# Mutating a nanobody against a MafI family immunity protein

The nanobody covered two helical stretches and the intervening loop of a MafI family immunity protein from Marinobacter, a surface mixing hydrophobic and charged side chains. All structures and binding outcomes here were computed, not measured.

Target (possibly one domain of the protein): MSARLTAQQVSKALFDADPMNTCCRENDCFDEYDYVAEAVTERLAEGLSLDQALVEEISKWFFDGAHFDVSRLTLAFKLLREEW

Starting nanobody: QVKLEESGGGLVQAGGSLRLSCAASGSTDDIATMGWFRQAPGKEREFVADINLIIDRTYYADSVKGRFTIYRDNYKNTVYLQMNSLKPEDTAVYYCNAETLYDGVNYWGQGTQVTVSS

Backbone model:
């Protein structure tokens, strides 16, 4: 059985990758990605893959469903896959 | 490596239609988006349309909305661009593009010429 990612693991990866370039690290905004991370784990629990969950929730929370460059998520995706 | 093979370009009169195809082969598991850009002589390459294959969502440049439709077959490795109501300003080399999620790499096809005569 596969280990399931926690919201804290997802939030840390998003904080470190900062795909939206919010400068959360420089501004000590450690909770910048907490709510989207919780949403990602909910999608995983519903059976979505990590890539589906991450792309869908970033699109929703930051782009309102509009077009965005998926390469923003490359580092976050790498960090999350390495924790498996 | 991903390889992209385009087809379907050609010469058509204004008001006509063409369908472009792009088939991806090679290491395709990480492809997140597939779509089309175009470049007219002396101009910069511009976005036309793409599909986010991860969430199955389509996007269009304003200049082509309502005239062009992007879609994929039942398998994720081939995308099509149906181009209706073509205008002379649609004349360009059309390039297939695929972007990977994990590596963040853009792959490009060789381009296919679309020429719309008045």
């Amino acid at each position: 059985m596969s280990a399931r990612l926690t919201a804290q693991q997802v939030s840390k990866a998003l904080f470190d990758a900062d795909p939206m370039n919010t400068c959360c690290r420089e501004n000590d905004c450690f909770d910048e990605y907490d709510y989207v991370a919780e949403a990602v784990t909910e999608r995983l629990a519903e059976g979505l893959s990590l890539d589906q969950a991450l792309v869908e929730e970033i699109s929703k929370w930051f782009f309102d469903g509009a077009h965005f460059d998926v390469s923003r998520l490359t580092l976050a995706f790498k960090l999350l896959r390495e924790e498996w | 490596q991903v390889k992209l093979e385009e087809s379907g370009g050609g010469l058509v009169q204004a008001g006509g239609s063409l369908r472009l195809s792009c088939a991806a082969s090679g290491s395709t598991d990480d492809i997140a988006t597939m779509g089309w850009f175009r470049q007219a002589p002396g101009k910069e390459r511009e976005f036309v349309a793409d599909i986010n294959l991860i969430i199955d969502r389509t996007y269009y440049a304003d200049s082509v909305k309502g005239r062009f439709t992007i879609y994929r077959d039942n398998y994720k490795n081939t995308v099509y661009l149906q181009m209706n109501s073509l205008k002379p300003e649609d004349t360009a080399v059309y390039y297939c593009n695929a972007e990977t999620l994990y590596d963040g790499v853009n792959y490009w096809g060789q381009g296919t010429q679309v020429t719309v005569s008045s």

Numbering runs sequentially along each chain, without an antibody scheme. Every mutation was made in the nanobody, and each variant was built on and compared with the reference, the best design so far.

## Variant 1

Arg57 to Thr was paired with Glu99 to Lys. Arg57 in CDR2 grazed target Ser59 and Gly65. Glu99 in CDR3 touched target Val70 and hydrogen-bonded to Ser71, close to the like-charged Asp69. The pair yielded a looser predicted binder. It could not be placed reliably on the target, leaving the cause open.

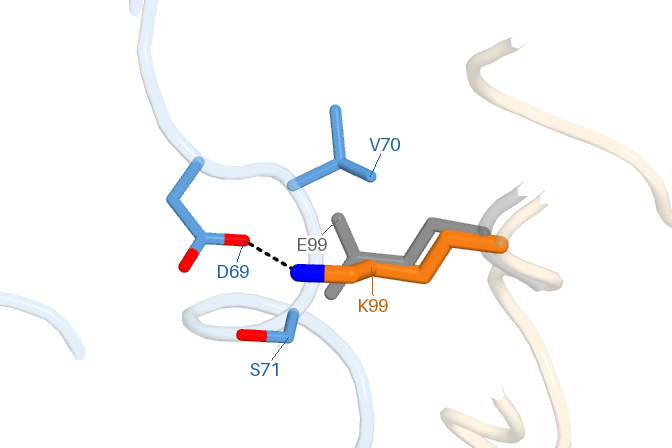
Glu99 to Lys near Asp69, Val70 and Ser71, with the old side chain gray, the new one orange and target residues blue. Dashes in these pictures mark polar contacts in a single prediction; the description keeps to bonds found in a majority of the models.

## Variant 2

Ala32 to Gly, at a CDR1 residue that brushed target Val70, accompanied Glu99 to Lys. The predicted verdict was neutral for binding. Gly32 made no lasting contact, and Lys99 formed a salt bridge with target Asp69. That gain may have been offset by losing the contacts with target Val70 and Ser71.

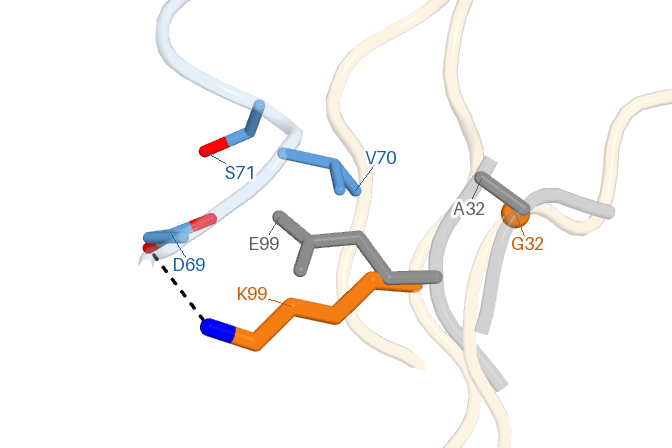
Glu99 to Lys and Ala32 to Gly, with target Asp69, Val70 and Ser71.

## Variant 3

Thr33 to Val was combined with Leu101 to Asn. Thr33 in CDR1 rested against target Val70, while Leu101 in CDR3 lay against target Asp51 and Phe77 and made a backbone hydrogen bond to Thr74. Under these mutations, predicted binding was far worse, with no dependable pose. A polar amide may suit Phe77 poorly, though Thr33 also lost its hydroxyl.

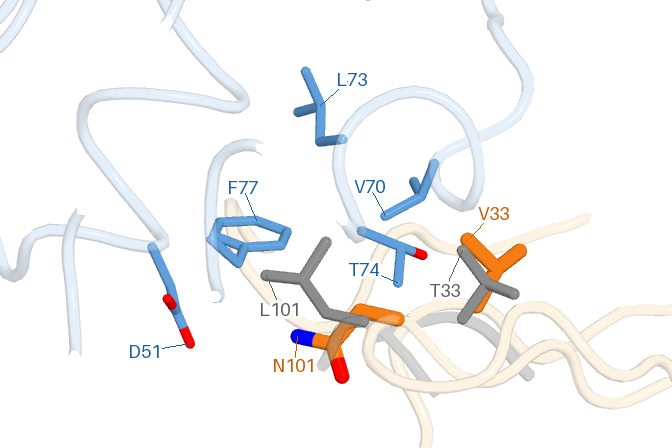
Leu101 to Asn and Thr33 to Val, with target Asp51, Val70, Thr74 and Phe77.

## Variant 4

Ile54 to Val and Tyr102 to Met altered residues touching target Asp51, Gln52 and Val55, and target Phe77 and Arg81, respectively. The mutations spared predicted affinity, and the reference stayed. Both new side chains kept the same partners, suggesting that neither isoleucine's extra carbon nor tyrosine's ring was essential.

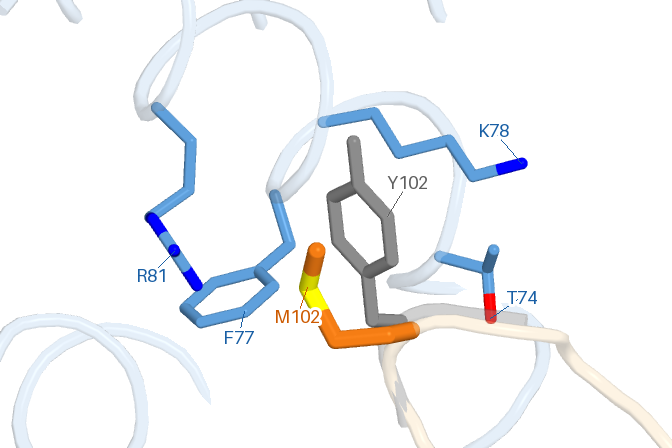
Tyr102 to Met beside target Phe77 and Arg81.

## Variant 5

Arg57 to Thr, at the edge of the interface, came with Thr100 to Val, at a residue without steady target contact. The variant was expected to bind less strongly, and its placement was uncertain. The sparse original contacts did not explain this, although Arg57 to Thr had now appeared in two losses.

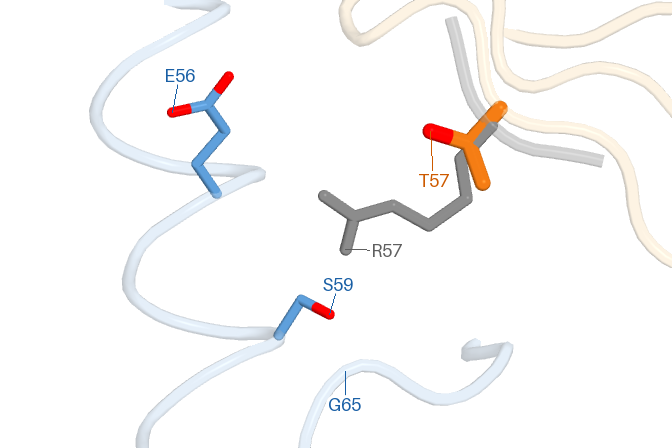
Arg57 to Thr near target Glu56, Ser59 and Gly65.

## Variant 6

Ile54 to Phe and Leu101 to Phe put aromatic rings in place of aliphatic residues beside target Val55 and Phe77, respectively. They yielded a much looser predicted binder with no convincing pose. Either ring may have been too bulky for its site.

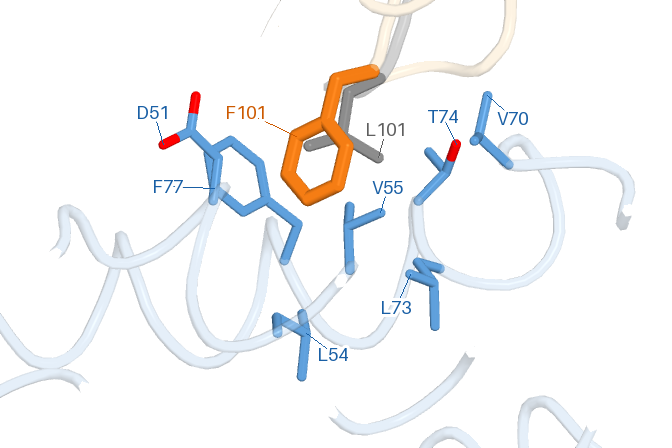
Leu101 to Phe, overlaid on the reference pose, among target Asp51, Val55, Thr74 and Phe77.

## Variant 7

Arg57 to Thr was joined by Leu101 to Ser, changing the peripheral arginine and the leucine against target Asp51 and Phe77. The pair was predicted to be strongly destabilizing for binding, and no reliable complex emerged. The drop exceeded the earlier ones involving Thr57, plausibly because serine could not replace leucine's hydrophobic surface.

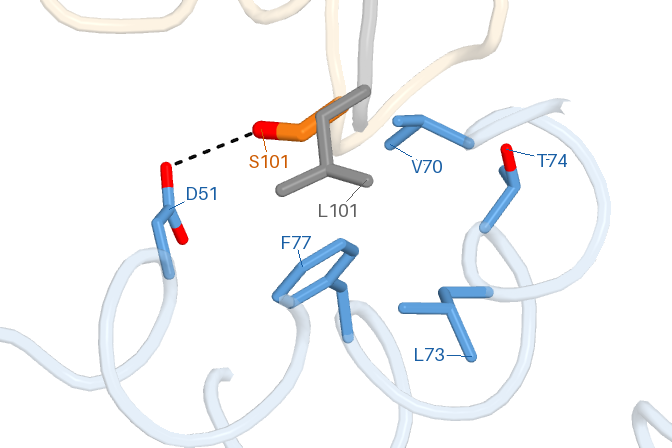
Leu101 to Ser near target Asp51, Thr74 and Phe77.

## Variant 8

Thr33 to Asn and Glu99 to Lys changed two residues that touched target Val70. Under them, predicted binding was worse and the pose unresolved. Lys99 had been tolerated alongside Gly32, so suspicion fell on Asn33, perhaps too large or polar a neighbour for that valine.

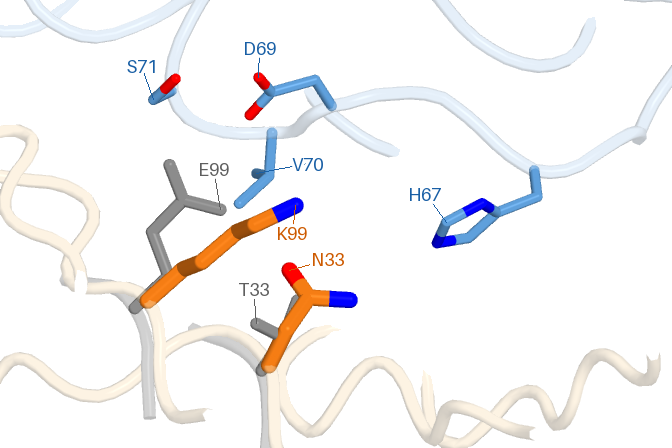
Glu99 to Lys and Thr33 to Asn, with target Asp69, Val70 and Ser71.

## Variant 9

Tyr102 to Gln was paired with Gly104 to His. The tyrosine leaned on target Phe77 and Arg81, and the glycine skimmed target Ser71 and Thr74. The mutations severely compromised predicted affinity, leaving no trustworthy pose. Histidine may have crowded the helix where glycine came close, though Gln102 could also have contributed.

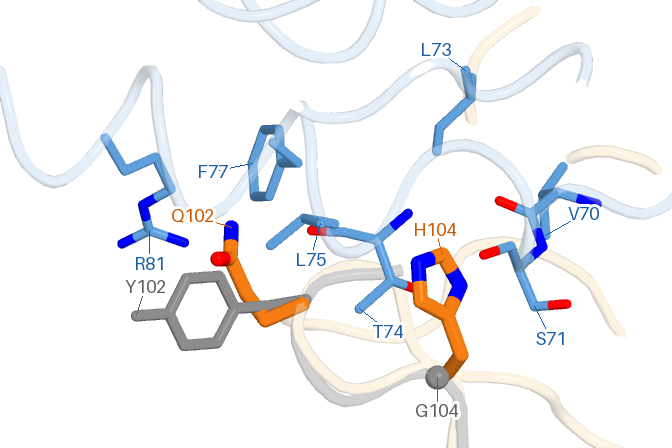
Tyr102 to Gln and Gly104 to His, overlaid on the reference pose, near target Ser71, Thr74, Phe77 and Arg81.

## Variant 10

Leu101 to Asp came with Asp103 to Leu. Leu101 met target Asp51 and Phe77, whereas Asp103 only brushed target Thr74. The variant was expected to bind far less strongly and could not be positioned with confidence. A carboxylate at 101 would probably repel target Asp51 and give up the hydrophobic contact with Phe77.

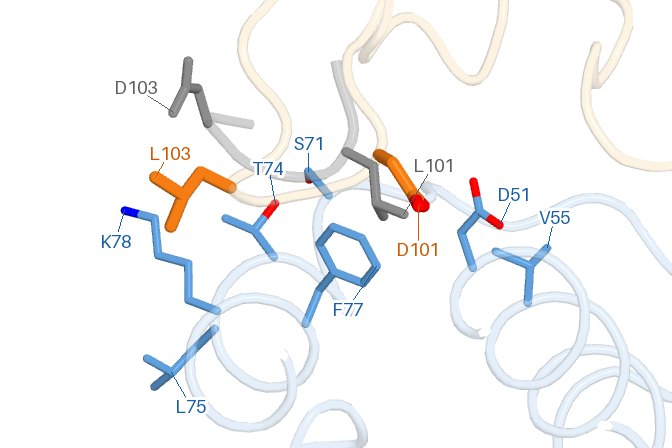
Leu101 to Asp and Asp103 to Leu, overlaid on the reference pose, near target Asp51, Thr74 and Phe77.

## Variant 11

Tyr59 to Ser accompanied Gly104 to Gln. Tyr59 in CDR2 lay against Ala66 and His67 of the target loop, and Gly104 sat near target Ser71 and Thr74. Together they yielded a much looser predicted binder, with no settled pose. Lost packing against the loop, crowding at 104, or both could have been responsible.

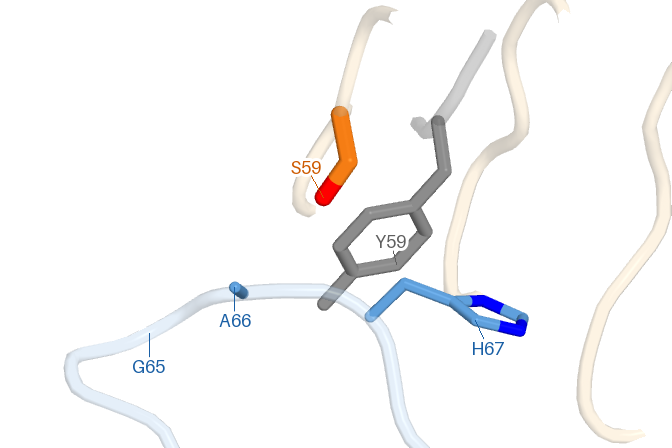
Tyr59 to Ser beside target Gly65, Ala66 and His67.

## Variant 12

Glu99 to Gly and Tyr102 to Ser shrank two CDR3 residues, the first beside target Asp69, Val70 and Ser71, the second against target Phe77 and Arg81. The predicted verdict was stabilizing for binding, and this variant became the reference.

Gly99 only grazed target Val70, and Ser102 lightly touched target Thr74, Phe77, Lys78 and Arg81. New hydrogen bonds appeared elsewhere, from the Gly104 backbone to target Thr74 and from Asn106 to target Asp69. Removing bulk and a repulsive charge may have let CDR3 settle against the helix, but neither mutation could be credited alone.

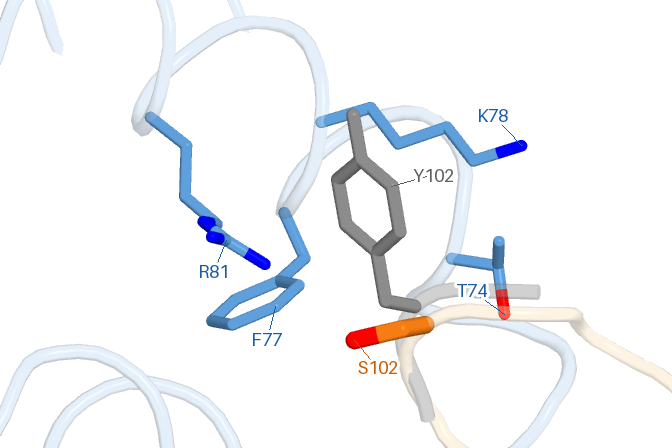
Tyr102 to Ser with target Thr74, Phe77, Lys78 and Arg81.

## Variant 13

Thr33 to Lys and Gly104 to Ala were made on the new reference, in which Thr33 touched target Val70 and the Gly104 backbone bonded to target Thr74. Under these mutations, predicted binding was far worse, without a credible pose. A long, charged lysine may not fit beside Val70, and even a methyl at 104 might disturb the backbone's approach.

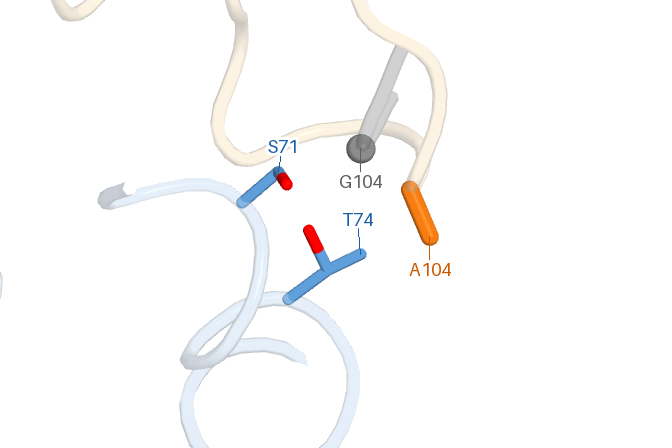
Gly104 to Ala near target Ser71 and Thr74.

## Variant 14

Asn52 to Leu was combined with Arg57 to Thr. Asn52 brushed target Val55, and Arg57 had no persistent contact in this reference. The mutations sharply compromised predicted affinity, and the pose was indeterminate. The contacts offered little explanation, though either residue might help shape CDR2.

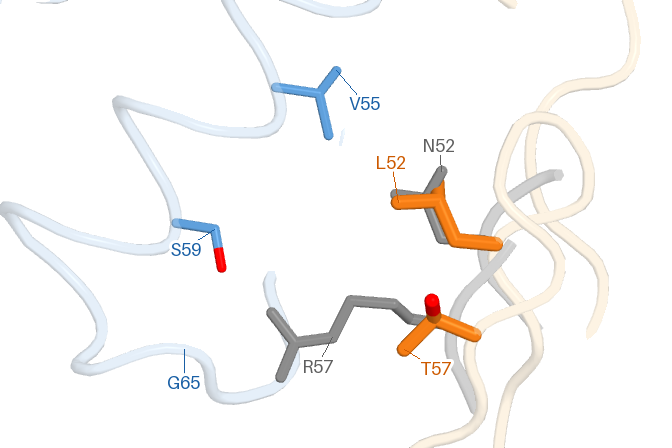
Asn52 to Leu and Arg57 to Thr, overlaid on the reference pose, near target Val55, Ser59 and Gly65.

## Variant 15

Thr33 to Val, beside target Val70, came with Asn106 to Gly, at a residue hydrogen-bonded to target Asp69 and Ser71. The variant was expected to bind far less strongly and had no reliable placement. Glycine could not make those side-chain bonds, a likely cost, although Val33 had also featured in an earlier large loss.

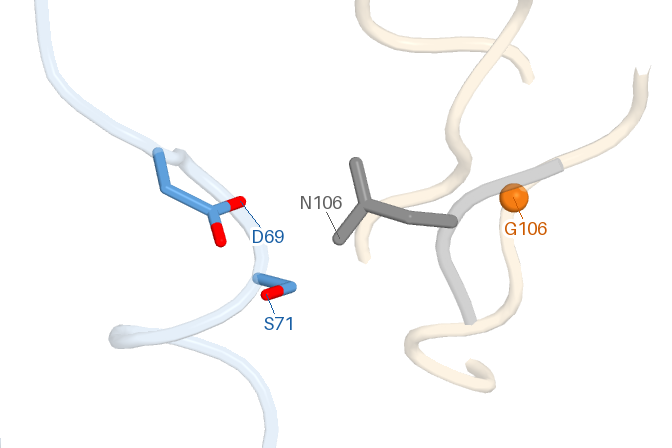
Asn106 to Gly near target Asp69 and Ser71.

## Variant 16

Ile54 to Thr was paired with Ser102 to Thr. Ile54 contacted target Asp51, Gln52 and Val55, while Ser102 skimmed the helix around target Phe77. The pair yielded a much looser predicted binder whose pose was unclear. Valine, similar in shape to threonine, had been tolerated at 54, so polarity there was a plausible cause, though branching at 102 was not excluded.

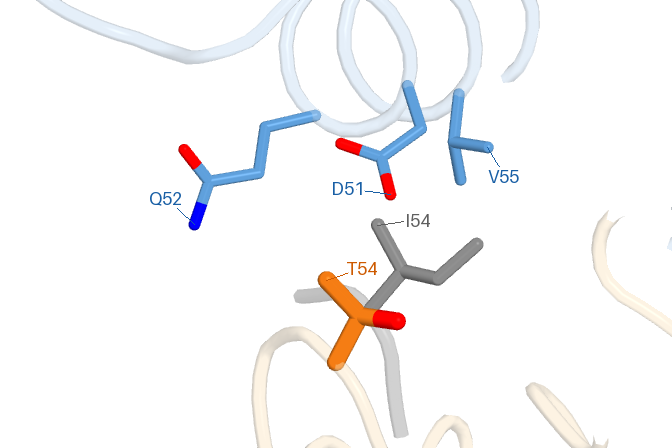
Ile54 to Thr, overlaid on the reference pose, beside target Asp51, Gln52 and Val55.

## Variant 17

Thr33 to Ser accompanied Thr100 to Val. Thr33 rested on target Val70, and Thr100 now lightly touched target Val70, Ser71 and Thr74. The change was predicted to be destabilizing for binding. Ser33 merely grazed Val70, Val100 brushed only Ser71 and Thr74, and the binder's Leu101 lost its contact with target Asp51. Thinner packing around Val70 may have loosened the neighbouring interface.

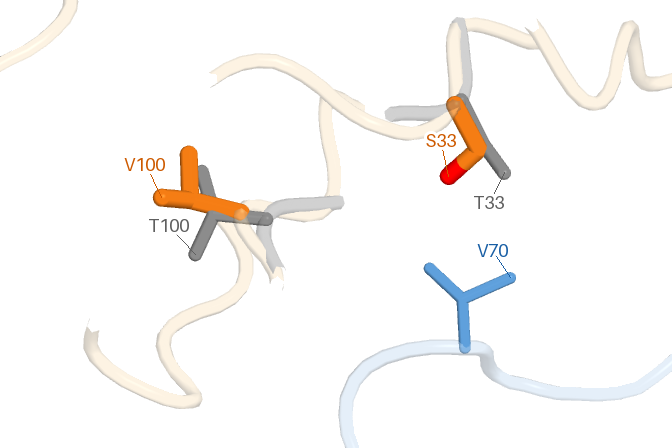
Thr100 to Val and Thr33 to Ser, with target Val70.

## Variant 18

Ala32 to Gly was combined with Tyr59 to Pro. Ala32 grazed target Val70, and Tyr59 lay against target Ala66 and His67. Under these mutations, predicted binding was better, and the variant became the reference. Gly32 had no steady contact, while Pro59 kept both of tyrosine's partners. Its compact ring may have fitted the target loop while stiffening the binder's backbone, though a contribution from Gly32 remained possible.

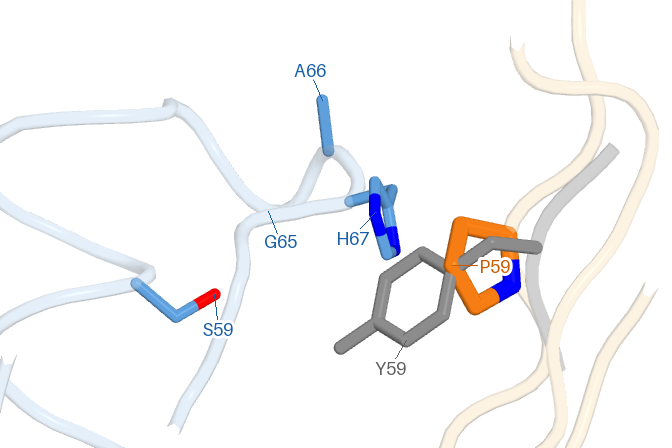
Tyr59 to Pro beside target Gly65, Ala66 and His67.

## Variant 19

Thr33 to Ser and Pro59 to Lys changed the residues against target Val70 and against target Ala66 and His67, respectively. The mutations greatly compromised predicted affinity, and no dependable pose remained. Ser33 had accompanied a smaller loss before, so a flexible, charged lysine may have added to the damage by replacing a ring against the loop.

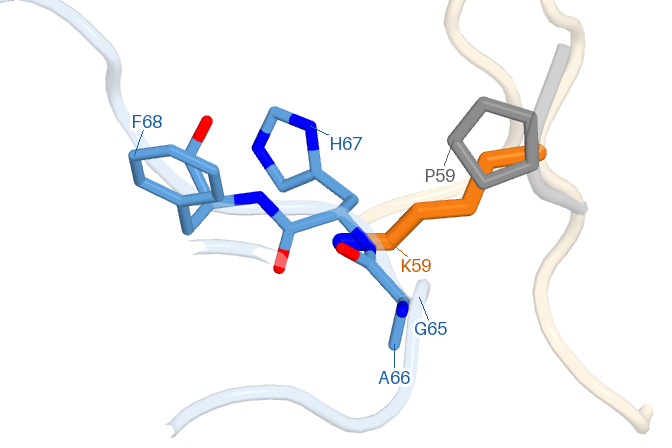
Pro59 to Lys, overlaid on the reference pose, near target Ala66 and His67.

## The final design

The best design was variant 18, which carried Ala32 to Gly, Tyr59 to Pro, Glu99 to Gly and Tyr102 to Ser. It was predicted to bind far better than the starting nanobody, with moderate confidence in the modelled interface.

Final nanobody: QVKLEESGGGLVQAGGSLRLSCAASGSTDDIGTMGWFRQAPGKEREFVADINLIIDRTPYADSVKGRFTIYRDNYKNTVYLQMNSLKPEDTAVYYCNAGTLSDGVNYWGQGTQVTVSS

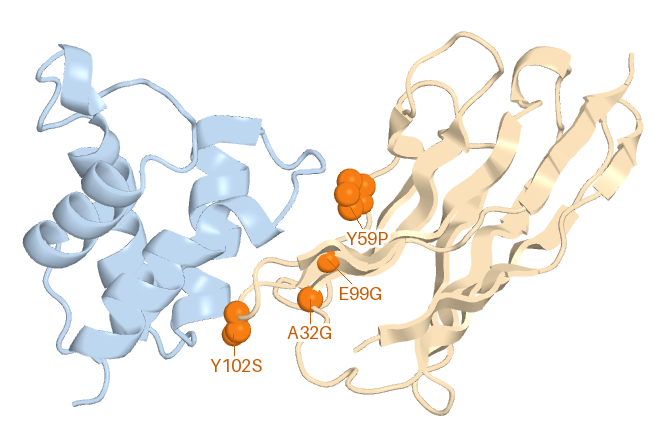
The final complex, with the target pale blue, the binder pale orange and side chains that differ from the start as orange spheres.

## What this target wants from a binder

The predictions favored medium-sized aliphatic side chains against the helices. The binder's Leu101 met target Asp51, Leu73 and Phe77, Ile54 met target Asp51, Gln52 and Val55, and Ile55 met target Val55 and Glu56. Valine was tolerated at 54, but variants with polar or aromatic replacements at 54 or 101 fared badly.

Against the target loop, they favored a ring at binder position 59, proline in the best design, over serine or lysine. Target His67 was also contacted by framework Phe37 and Phe47 and hydrogen-bonded by Asp50, none of which was varied.

In CDR3, the predictions favored small residues at 99 and 102 together, glycine at 104 with its backbone bonded to target Thr74, and Asn106 bonded to target Asp69 and Ser71. Adding a salt bridge to that aspartate through Lys99 brought no net gain.

They also favored keeping Thr33 against target Val70, and keeping Arg57, which formed a salt bridge with target Glu56 in the final model. Every variant that replaced either residue, or added a side chain at 104, lost predicted affinity. Because all mutations came in pairs, these preferences for single positions remain inferences.